Reading a nanobody interface on the toxin YoeB

A glycine, with no side chain to cover its backbone, sits among aromatic neighbours in a loop of the bacterial toxin YoeB. That loop, together with nearby loops and strands, forms the target site for the nanobody examined here.

Target sequence: MISFRERAWDDYLFWQQTNKAIHKRINLLIKDIQRNPFEGIGKPEPLKYEFSGFWSRRIDDEHRLVYTFIDDNLIIVQCRYHY

Starting nanobody: EVQLLESGGGEVQPGGSLRLSCAASGFTVSSDPMSWYRQAPGKQREWVSTIYFFDFTDYAESVKGRFTISRDNAKNTLYLQMSSLRAEDTAVYYCATISPEDSGPDFGIKTYWGQGTLVTVKP

Predicted complex (target, then binder):
């Protein structure tokens, strides 16, 4: 199952309405995460320090897709701006 | 409710080894990210290591090659095997995990902490 936290859903709808290329990029990243949680496109990396427990994939220079797995569910926590 | 109980702390000589344990209840250890942190007296809490889904592991640079994070899913327990211990490793060690919440400072995700176990490396 895929879950978007409230911030991530707001980010996702923002991109759907304002930038179709970024929206499609996010969809590709999510699909790739489901296939390979820790390897693949977007330079996957574990976040450290106060953000430990989360991973990121690069949307572009400015924006990151931040995610984790809890109870075997993929949770998207952010997909706009940098963390 | 999520509960985390650390044990295995104690006094050791420099170069010695300890294994810390964190017994978990209220969730299944195998699928969630779990971490060790430490806090020396008068210092900020410092990240040590995290284990992720599929047992992917990550370490702070200061402990790489000396510490090993692992878990035993049958016992629902997280471990930290510490070796080549140094005086600067003296701290209270905490295990931690994350869980979804309605809101919070870390992407709407809350961190749960154990009570900690003291590790003292003698000078």
């Amino acid at each position: 199952m895929i879950s978007f936290r409230e911030r991530a859903w707001d980010d996702y709808l923002f991109w759907q309405q304002t930038n179709k290329a970024i929206h499609k990029r996010i969809n590709l990243l999510i699909k790739d995460i489901q296939r390979n949680p820790f390897e693949g496109i977007g330079k996957p990396e574990p976040l450290k320090y106060e953000f430990s427990g989360f991973w990121s994939r690069r949307i572009d220079d400015e924006h990151r897709l931040v995610y984790t797995f809890i109870d075997d569910n993929l949770i998207i926590v952010q997909c706009r701006y940098h963390y | 409710e999520v509960q985390l109980l650390e044990s295995g702390g104690g006094e050791v000589q420099p170069g010695g080894s300890l294994r810390l344990s964190c017994a978990a209840s209220g969730f299944t250890v195998s699928s969630d990210p779990m971490s060790w942190y430490r806090q020396a007296p008068g210092k900020q809490r410092e990240w040590v290591s995290t284990i992720y889904f599929f047992d992917f592991t990550d370490y702070a640079e200061s402990v790489k090659g000396r510490f090993t994070i692992s878990r035993d899913n049958a016992k629902n327990t997280l471990y930290l095997q510490m070796s080549s211990l140094r005086a600067e490793d003296t701290a209270v060690y905490y295990c931690a995990t994350i869980s979804p919440e309605d809101s919070g400072p870390d992407f709407g995700i809350k961190t749960y902490w154990g009570q900690g176990t003291l590790v003292t490396v003698k000078p």

All structures and binding outcomes here are computer predictions, not measurements. Numbering is sequential along each chain and follows no antibody scheme, and the binder's three variable loops are called CDR1, CDR2 and CDR3. Each candidate makes one mutation in the running best, initially the starting nanobody, and is compared with it.

1. Problem: What does Y52I, which trades a ring for a branched side chain in CDR2, do to predicted binding? Solution: The candidate comes out behind and is set aside. The tyrosine rests against target F38, P46, G53 and W55 and hydrogen-bonds to the G53 backbone. Isoleucine offers neither ring nor hydrophilic tip, which may be why the candidate cannot be placed reliably.

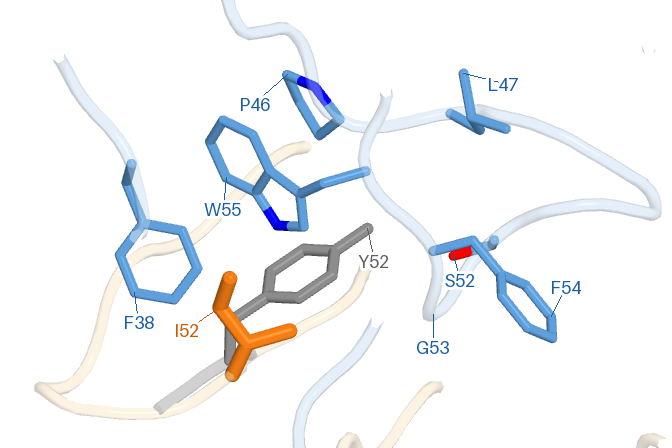
Y52I laid onto the earlier pose near target F38, P46, G53 and W55, with the old side chain gray, the new one orange and target residues blue. The close-ups each come from a single predicted structure, whose polar contacts are dashed; only those that persist from model to model count as bonds in the text.

2. Problem: How does F53Q, a polar replacement for a CDR2 ring, fare? Solution: It is favored by the calculation and becomes the running best. Glutamine keeps the phenylalanine's contacts with target F38 and F69 and adds a hydrogen bond to target D72. An amide on a short carbon chain seems to suit this partly aromatic, partly acidic patch.

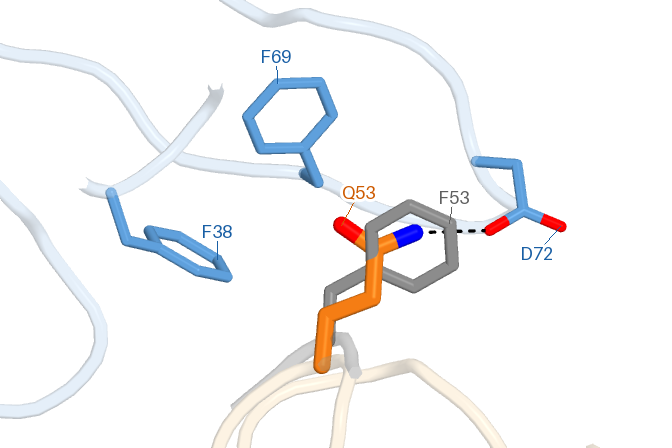
F53Q beside target F38, F69 and D72.

3. Problem: What follows from T50N, an exchange of small polar residues in CDR2? Solution: The candidate is a far poorer predicted binder. Asparagine hydrogen-bonds to target S52 as threonine does, and binder S35 gains a bond there too. However, binder W47 loses its bond and packing with that serine, and binder Y52 loses its bond to target G53. The amide probably upsets a closely fitted network.

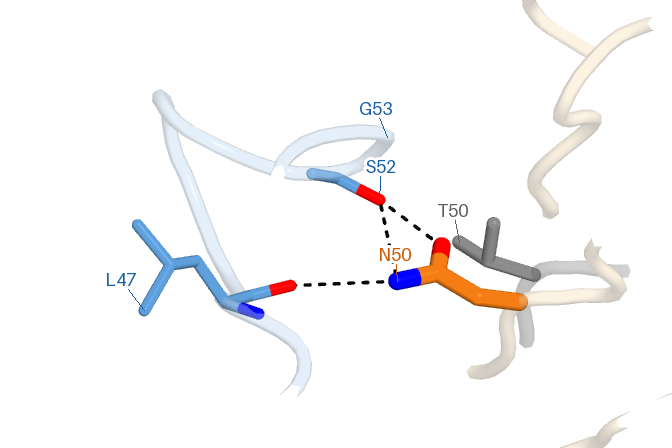
T50N with target L47, S52 and G53.

4. Problem: How does a long, positive side chain, Y52R, compare in CDR2? Solution: It is strongly disfavored by the calculation. Tyrosine here lies against target P46, G53 and W55 and bonds to the glycine backbone, whereas the arginine candidate has no dependable placement. Arginine can donate hydrogen bonds, but likely cannot reproduce the ring's fit.

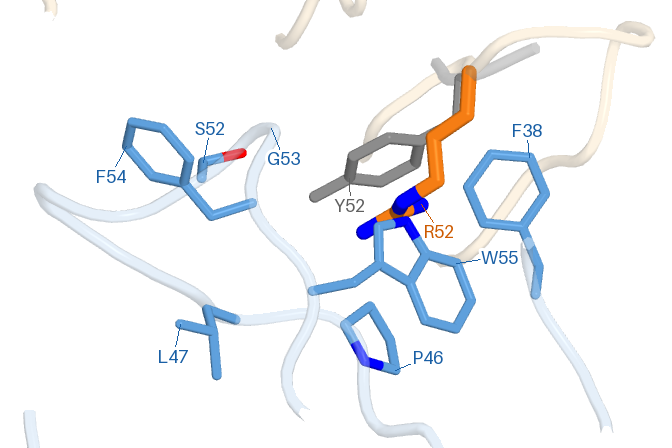
Y52R among target F38, P46, G53 and W55.

5. Problem: What happens when D58K reverses a charge in CDR2? Solution: The candidate comes out far behind in the prediction. Aspartate forms a salt bridge with target K48, and with lysine the model settles on no clear arrangement. Replacing an attraction with two neighbouring positive charges is a plausible cause.

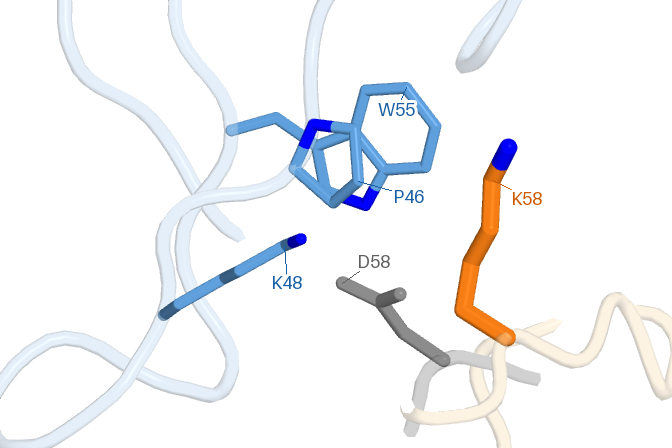
D58K near target P46, K48 and W55.

6. Problem: Where does I98T, a smaller and more polar residue in CDR3, rank? Solution: It gives a much poorer predicted binder. Isoleucine nestles against target G53, F54, T68 and I70, a largely nonpolar surface. The threonine candidate's position is uncertain, but a shorter side chain would presumably leave a gap and bury a hydroxyl.

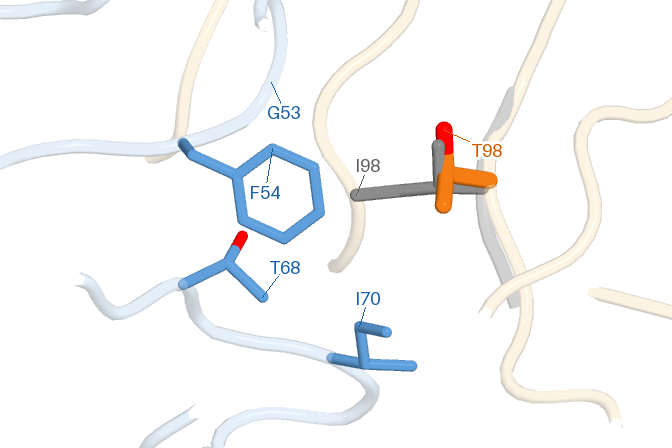
I98T laid onto the earlier pose, with target G53, F54, T68 and I70.

7. Problem: What is the effect of removing a CDR1 side chain with S31G? Solution: The calculation disfavors it. Serine only grazes target F69 and D72, and glycine grazes these plus target I70 and D71. Such faint contacts do not explain the result, though glycine may loosen the loop.

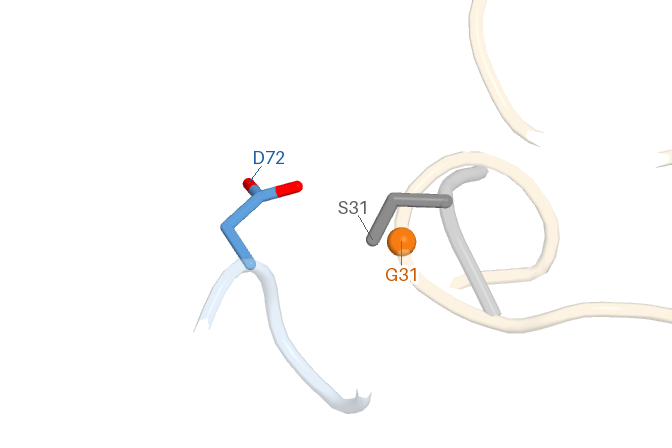
S31G beside target D72.

8. Problem: How does D58E fare, keeping the CDR2 charge while adding one carbon? Solution: It falls far behind in the prediction. The aspartate's salt bridge to target K48 gives way to a complex that cannot be modelled with confidence. Negative charge alone appears insufficient, and the reach of the side chain probably matters too.

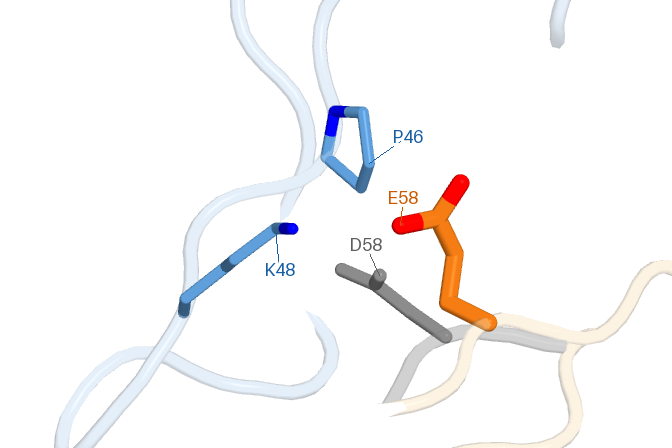
D58E near target P46 and K48.

9. Problem: What does F107Y, an added hydroxyl in CDR3, change? Solution: The prediction is about level, and the running best stands. In this comparison phenylalanine holds no steady contact, although the starting model sets it against a hydrophobic patch of the target. Tyrosine merely brushes target R5 and E6, apparently finding no firm partner.

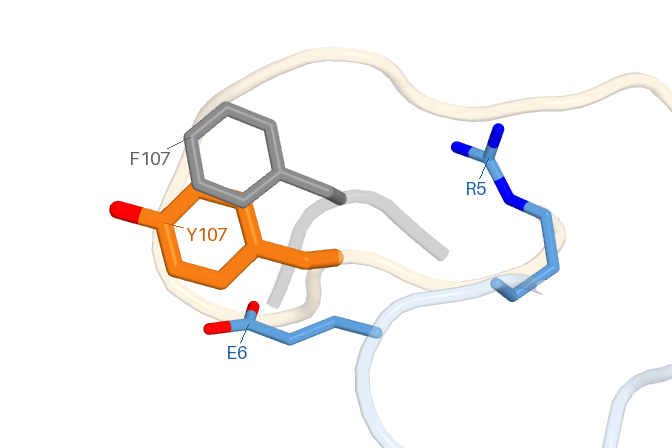
F107Y with target R5 and E6.

10. Problem: How does Y59L, leucine for a CDR2 tyrosine, compare? Solution: The calculation rates it about the same, and it is not kept. Neither residue makes lasting contact with the target, which probably explains the tolerance. Binder I98 loses its contact with target G53 at no evident cost.

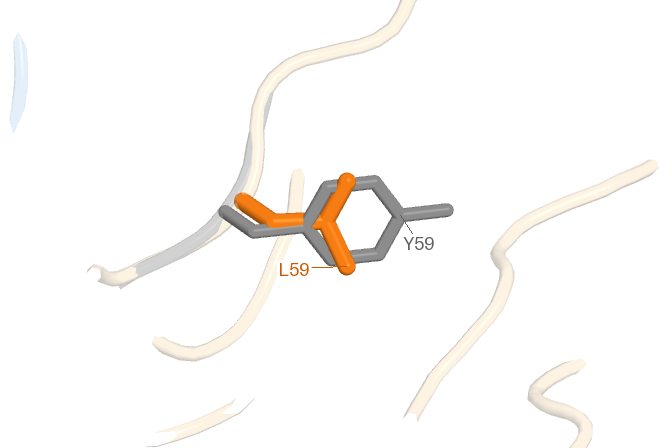
Y59L, with no target residue close enough to be drawn.

11. Problem: What comes of D106Y, which turns a CDR3 acid into an aromatic residue? Solution: The candidate is a better predicted binder and becomes the running best. Aspartate hardly reaches target E6, while tyrosine lies against target E50 and F51, and binder P100 gains contact with target I75. The ring probably helps by covering surface that the short acid leaves unused.

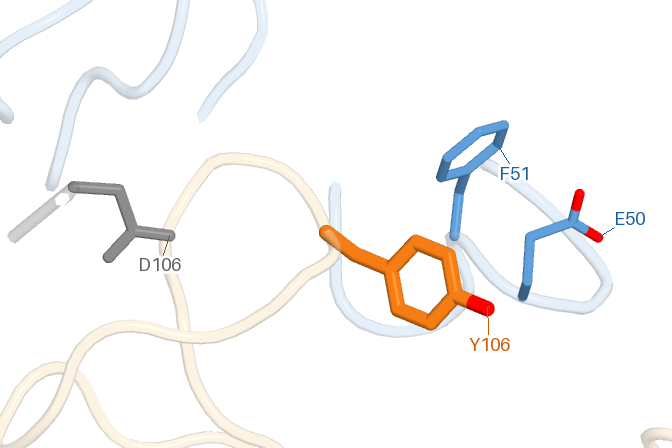
D106Y by target E50 and F51, with the old binder laid onto the new pose.

12. Problem: How does the prediction respond to P33T in CDR1? Solution: The candidate comes out far behind. Proline sits against target G53, and with threonine no trustworthy pose emerges. Proline's compact ring may both fit over the glycine and hold the binder's loop in shape.

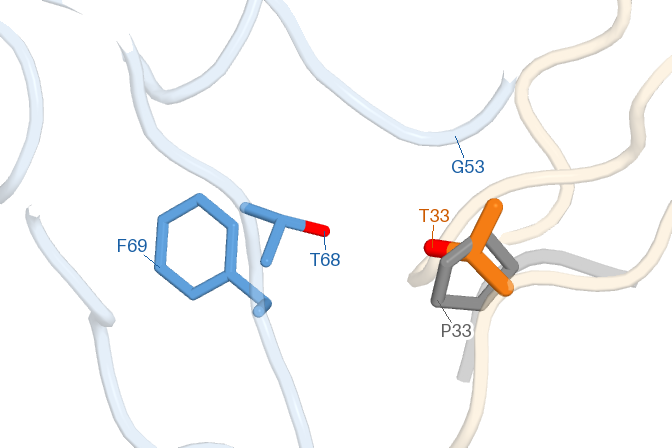
P33T near target G53, T68 and F69.

13. Problem: Does moving a side-chain branch in CDR3, I109L, matter? Solution: Predicted binding is essentially unchanged, so isoleucine stays. Leucine keeps the contact with target F54 and adds target R5, while binder P100 loses target I75. Either hydrophobic shape seems adequate.

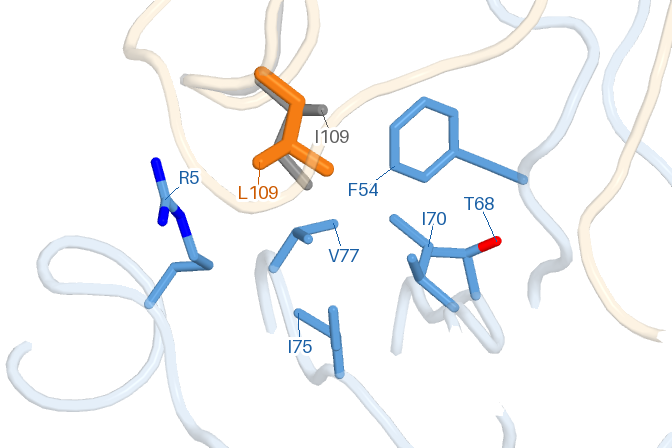
I109L among target R5, F54, I75 and V77.

14. Problem: What happens when G108Q adds a side chain in CDR3? Solution: The calculation strongly disfavors it. The glycine backbone hydrogen-bonds to target R5, whereas glutamine has no persistent contact. Binder Y106 also loses target E50 and F51, and binder P100 loses target I75, suggesting that the loop's shape depends on glycine's small size or flexibility.

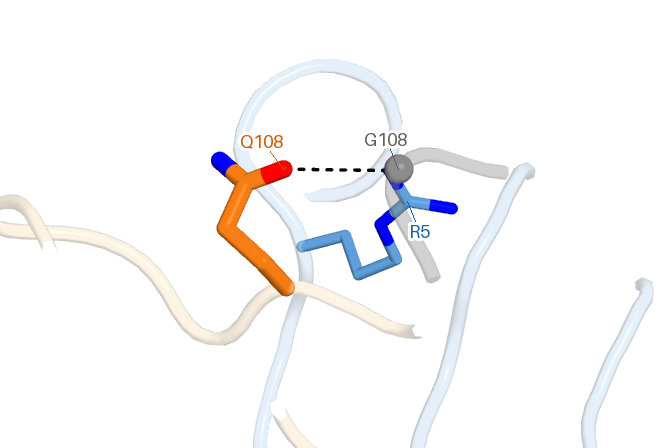
G108Q by target R5, with the old binder laid onto the new pose.

15. Problem: What happens when D32R reverses a charge in CDR1? Solution: The candidate comes out far ahead in the prediction and becomes the running best. Both residues touch target I70, but arginine replaces a hydrogen bond to the backbone of target D71 with a salt bridge to its side chain. Binder S31 gains backbone and side-chain hydrogen bonding with that aspartate, and binder Q53 moves its bond from target D72 to the target F69 backbone. A positive charge likely suits this acidic loop.

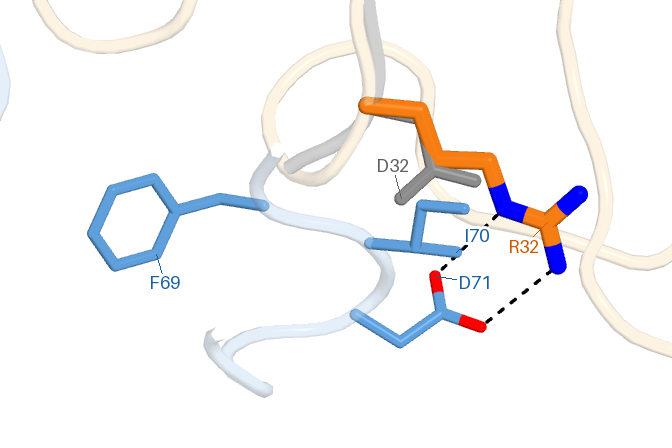
D32R with target F69, I70 and D71.

16. Problem: How does Y52T fare, keeping a hydroxyl on a much shorter CDR2 side chain? Solution: It is a far poorer predicted binder. Tyrosine's contacts with target F38, P46, G53 and W55, including the backbone bond, dwindle to a slight touch on W55. The pose shifts, with binder Q53, I98 and P100 each losing a contact. New contacts with target F69, E6 and S3 apparently cannot make up for the ring.

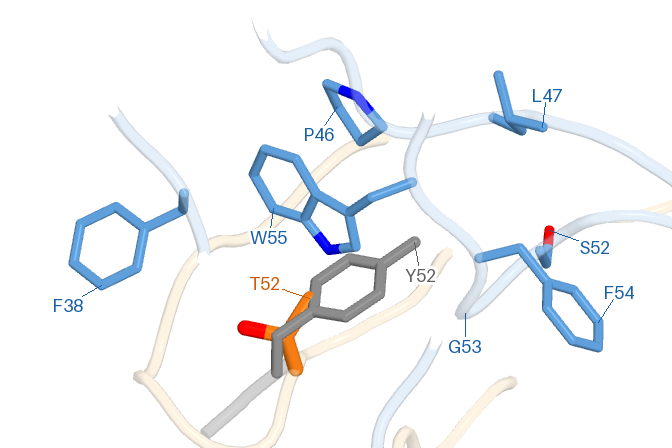
Y52T among target F38, P46, G53 and W55.

17. Problem: What does an extra methyl group in CDR1, S35T, do? Solution: The candidate roughly ties in the prediction and is not carried forward. Serine and threonine both just skim target S52, so the methyl seems to add little. Binder I98 loses contact with target G53 without a clear penalty.

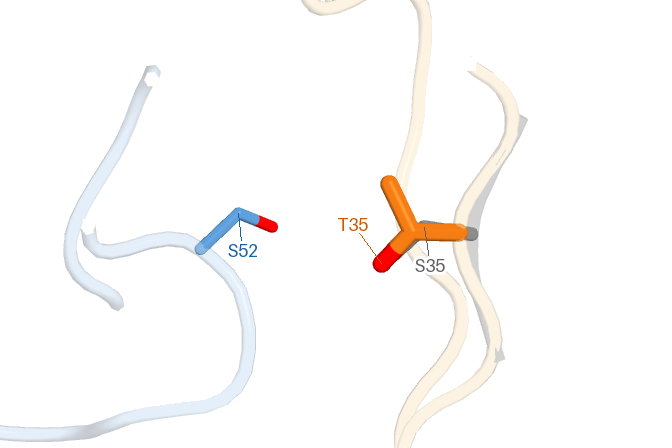
S35T beside target S52.

18. Problem: How does a bulky ring in CDR1, S31Y, compare? Solution: The calculation shows no real preference, and serine stays. Tyrosine gives up serine's side-chain hydrogen bond to target D71 but keeps the bond between their backbones, which may be the more important link.

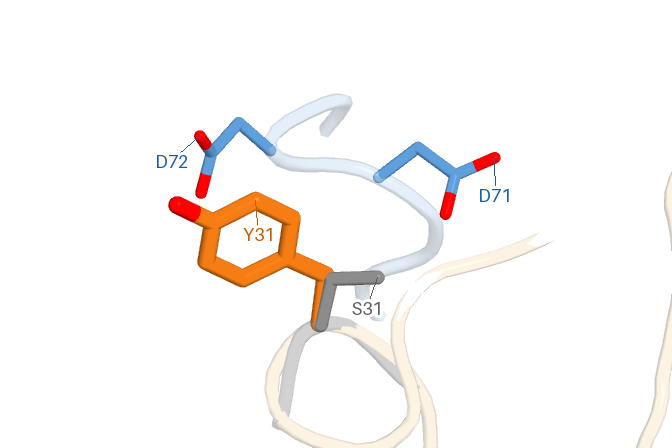
S31Y near target D71 and D72.

19. Problem: What does D58K do in CDR2 now that the binder carries Y106 and R32? Solution: It is again strongly disfavored by the calculation. Lysine leans against target P46, the salt bridge to target K48 disappears, and binder W47 loses its contact with that same residue. Gains elsewhere do not appear to offset the broken charge pair.

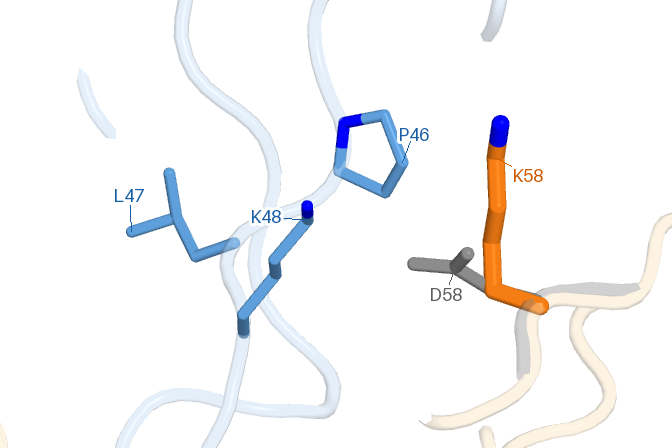
D58K with target P46, L47 and K48.

The best design overall carries F53Q, D106Y and D32R. It is a far better predicted binder than the start, and its interface is modelled with confidence.

Final sequence: EVQLLESGGGEVQPGGSLRLSCAASGFTVSSRPMSWYRQAPGKQREWVSTIYQFDFTDYAESVKGRFTISRDNAKNTLYLQMSSLRAEDTAVYYCATISPEDSGPYFGIKTYWGQGTLVTVKP

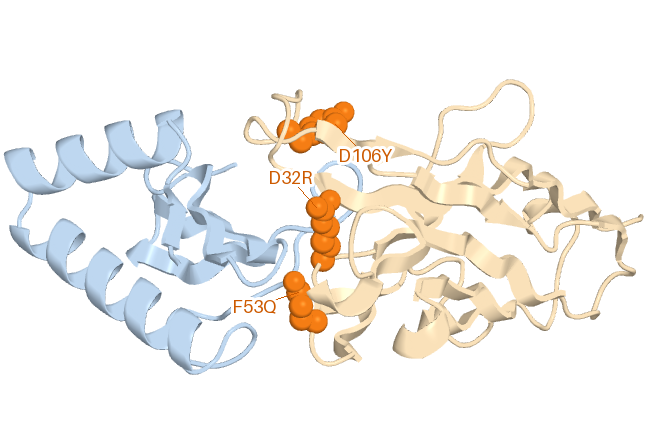
The whole final complex, with the target pale blue, the binder pale orange and the side chains that differ from the start as orange spheres.

Around target G53, the predictions favor a close fit from binder P33, Y52 and I98: a compact proline, an aromatic ring that also bonds to the target backbone, and a branched hydrophobic side chain. Beside them, binder T50 and framework W47 hydrogen-bond to target S52. The favored charges complement the target's, with a short acid at binder position 58 facing target K48 and arginine at position 32 facing target D71.

The predictions also favor glutamine at binder position 53, tyrosine at 106 against target E50 and F51, and glycine at 108 by target R5. In the final model, binder F107 and I109 cover hydrophobic surface around target F54 and V77. Binder positions 35, 59, 107 and 109 tolerate the replacements tried, and 31 accepts tyrosine though glycine is disfavored. The changes to avoid, by these predictions, are removing the ring at binder position 52, lengthening or reversing the acid at 58, placing threonine at 33 or 98, and introducing an amide at 50 or 108.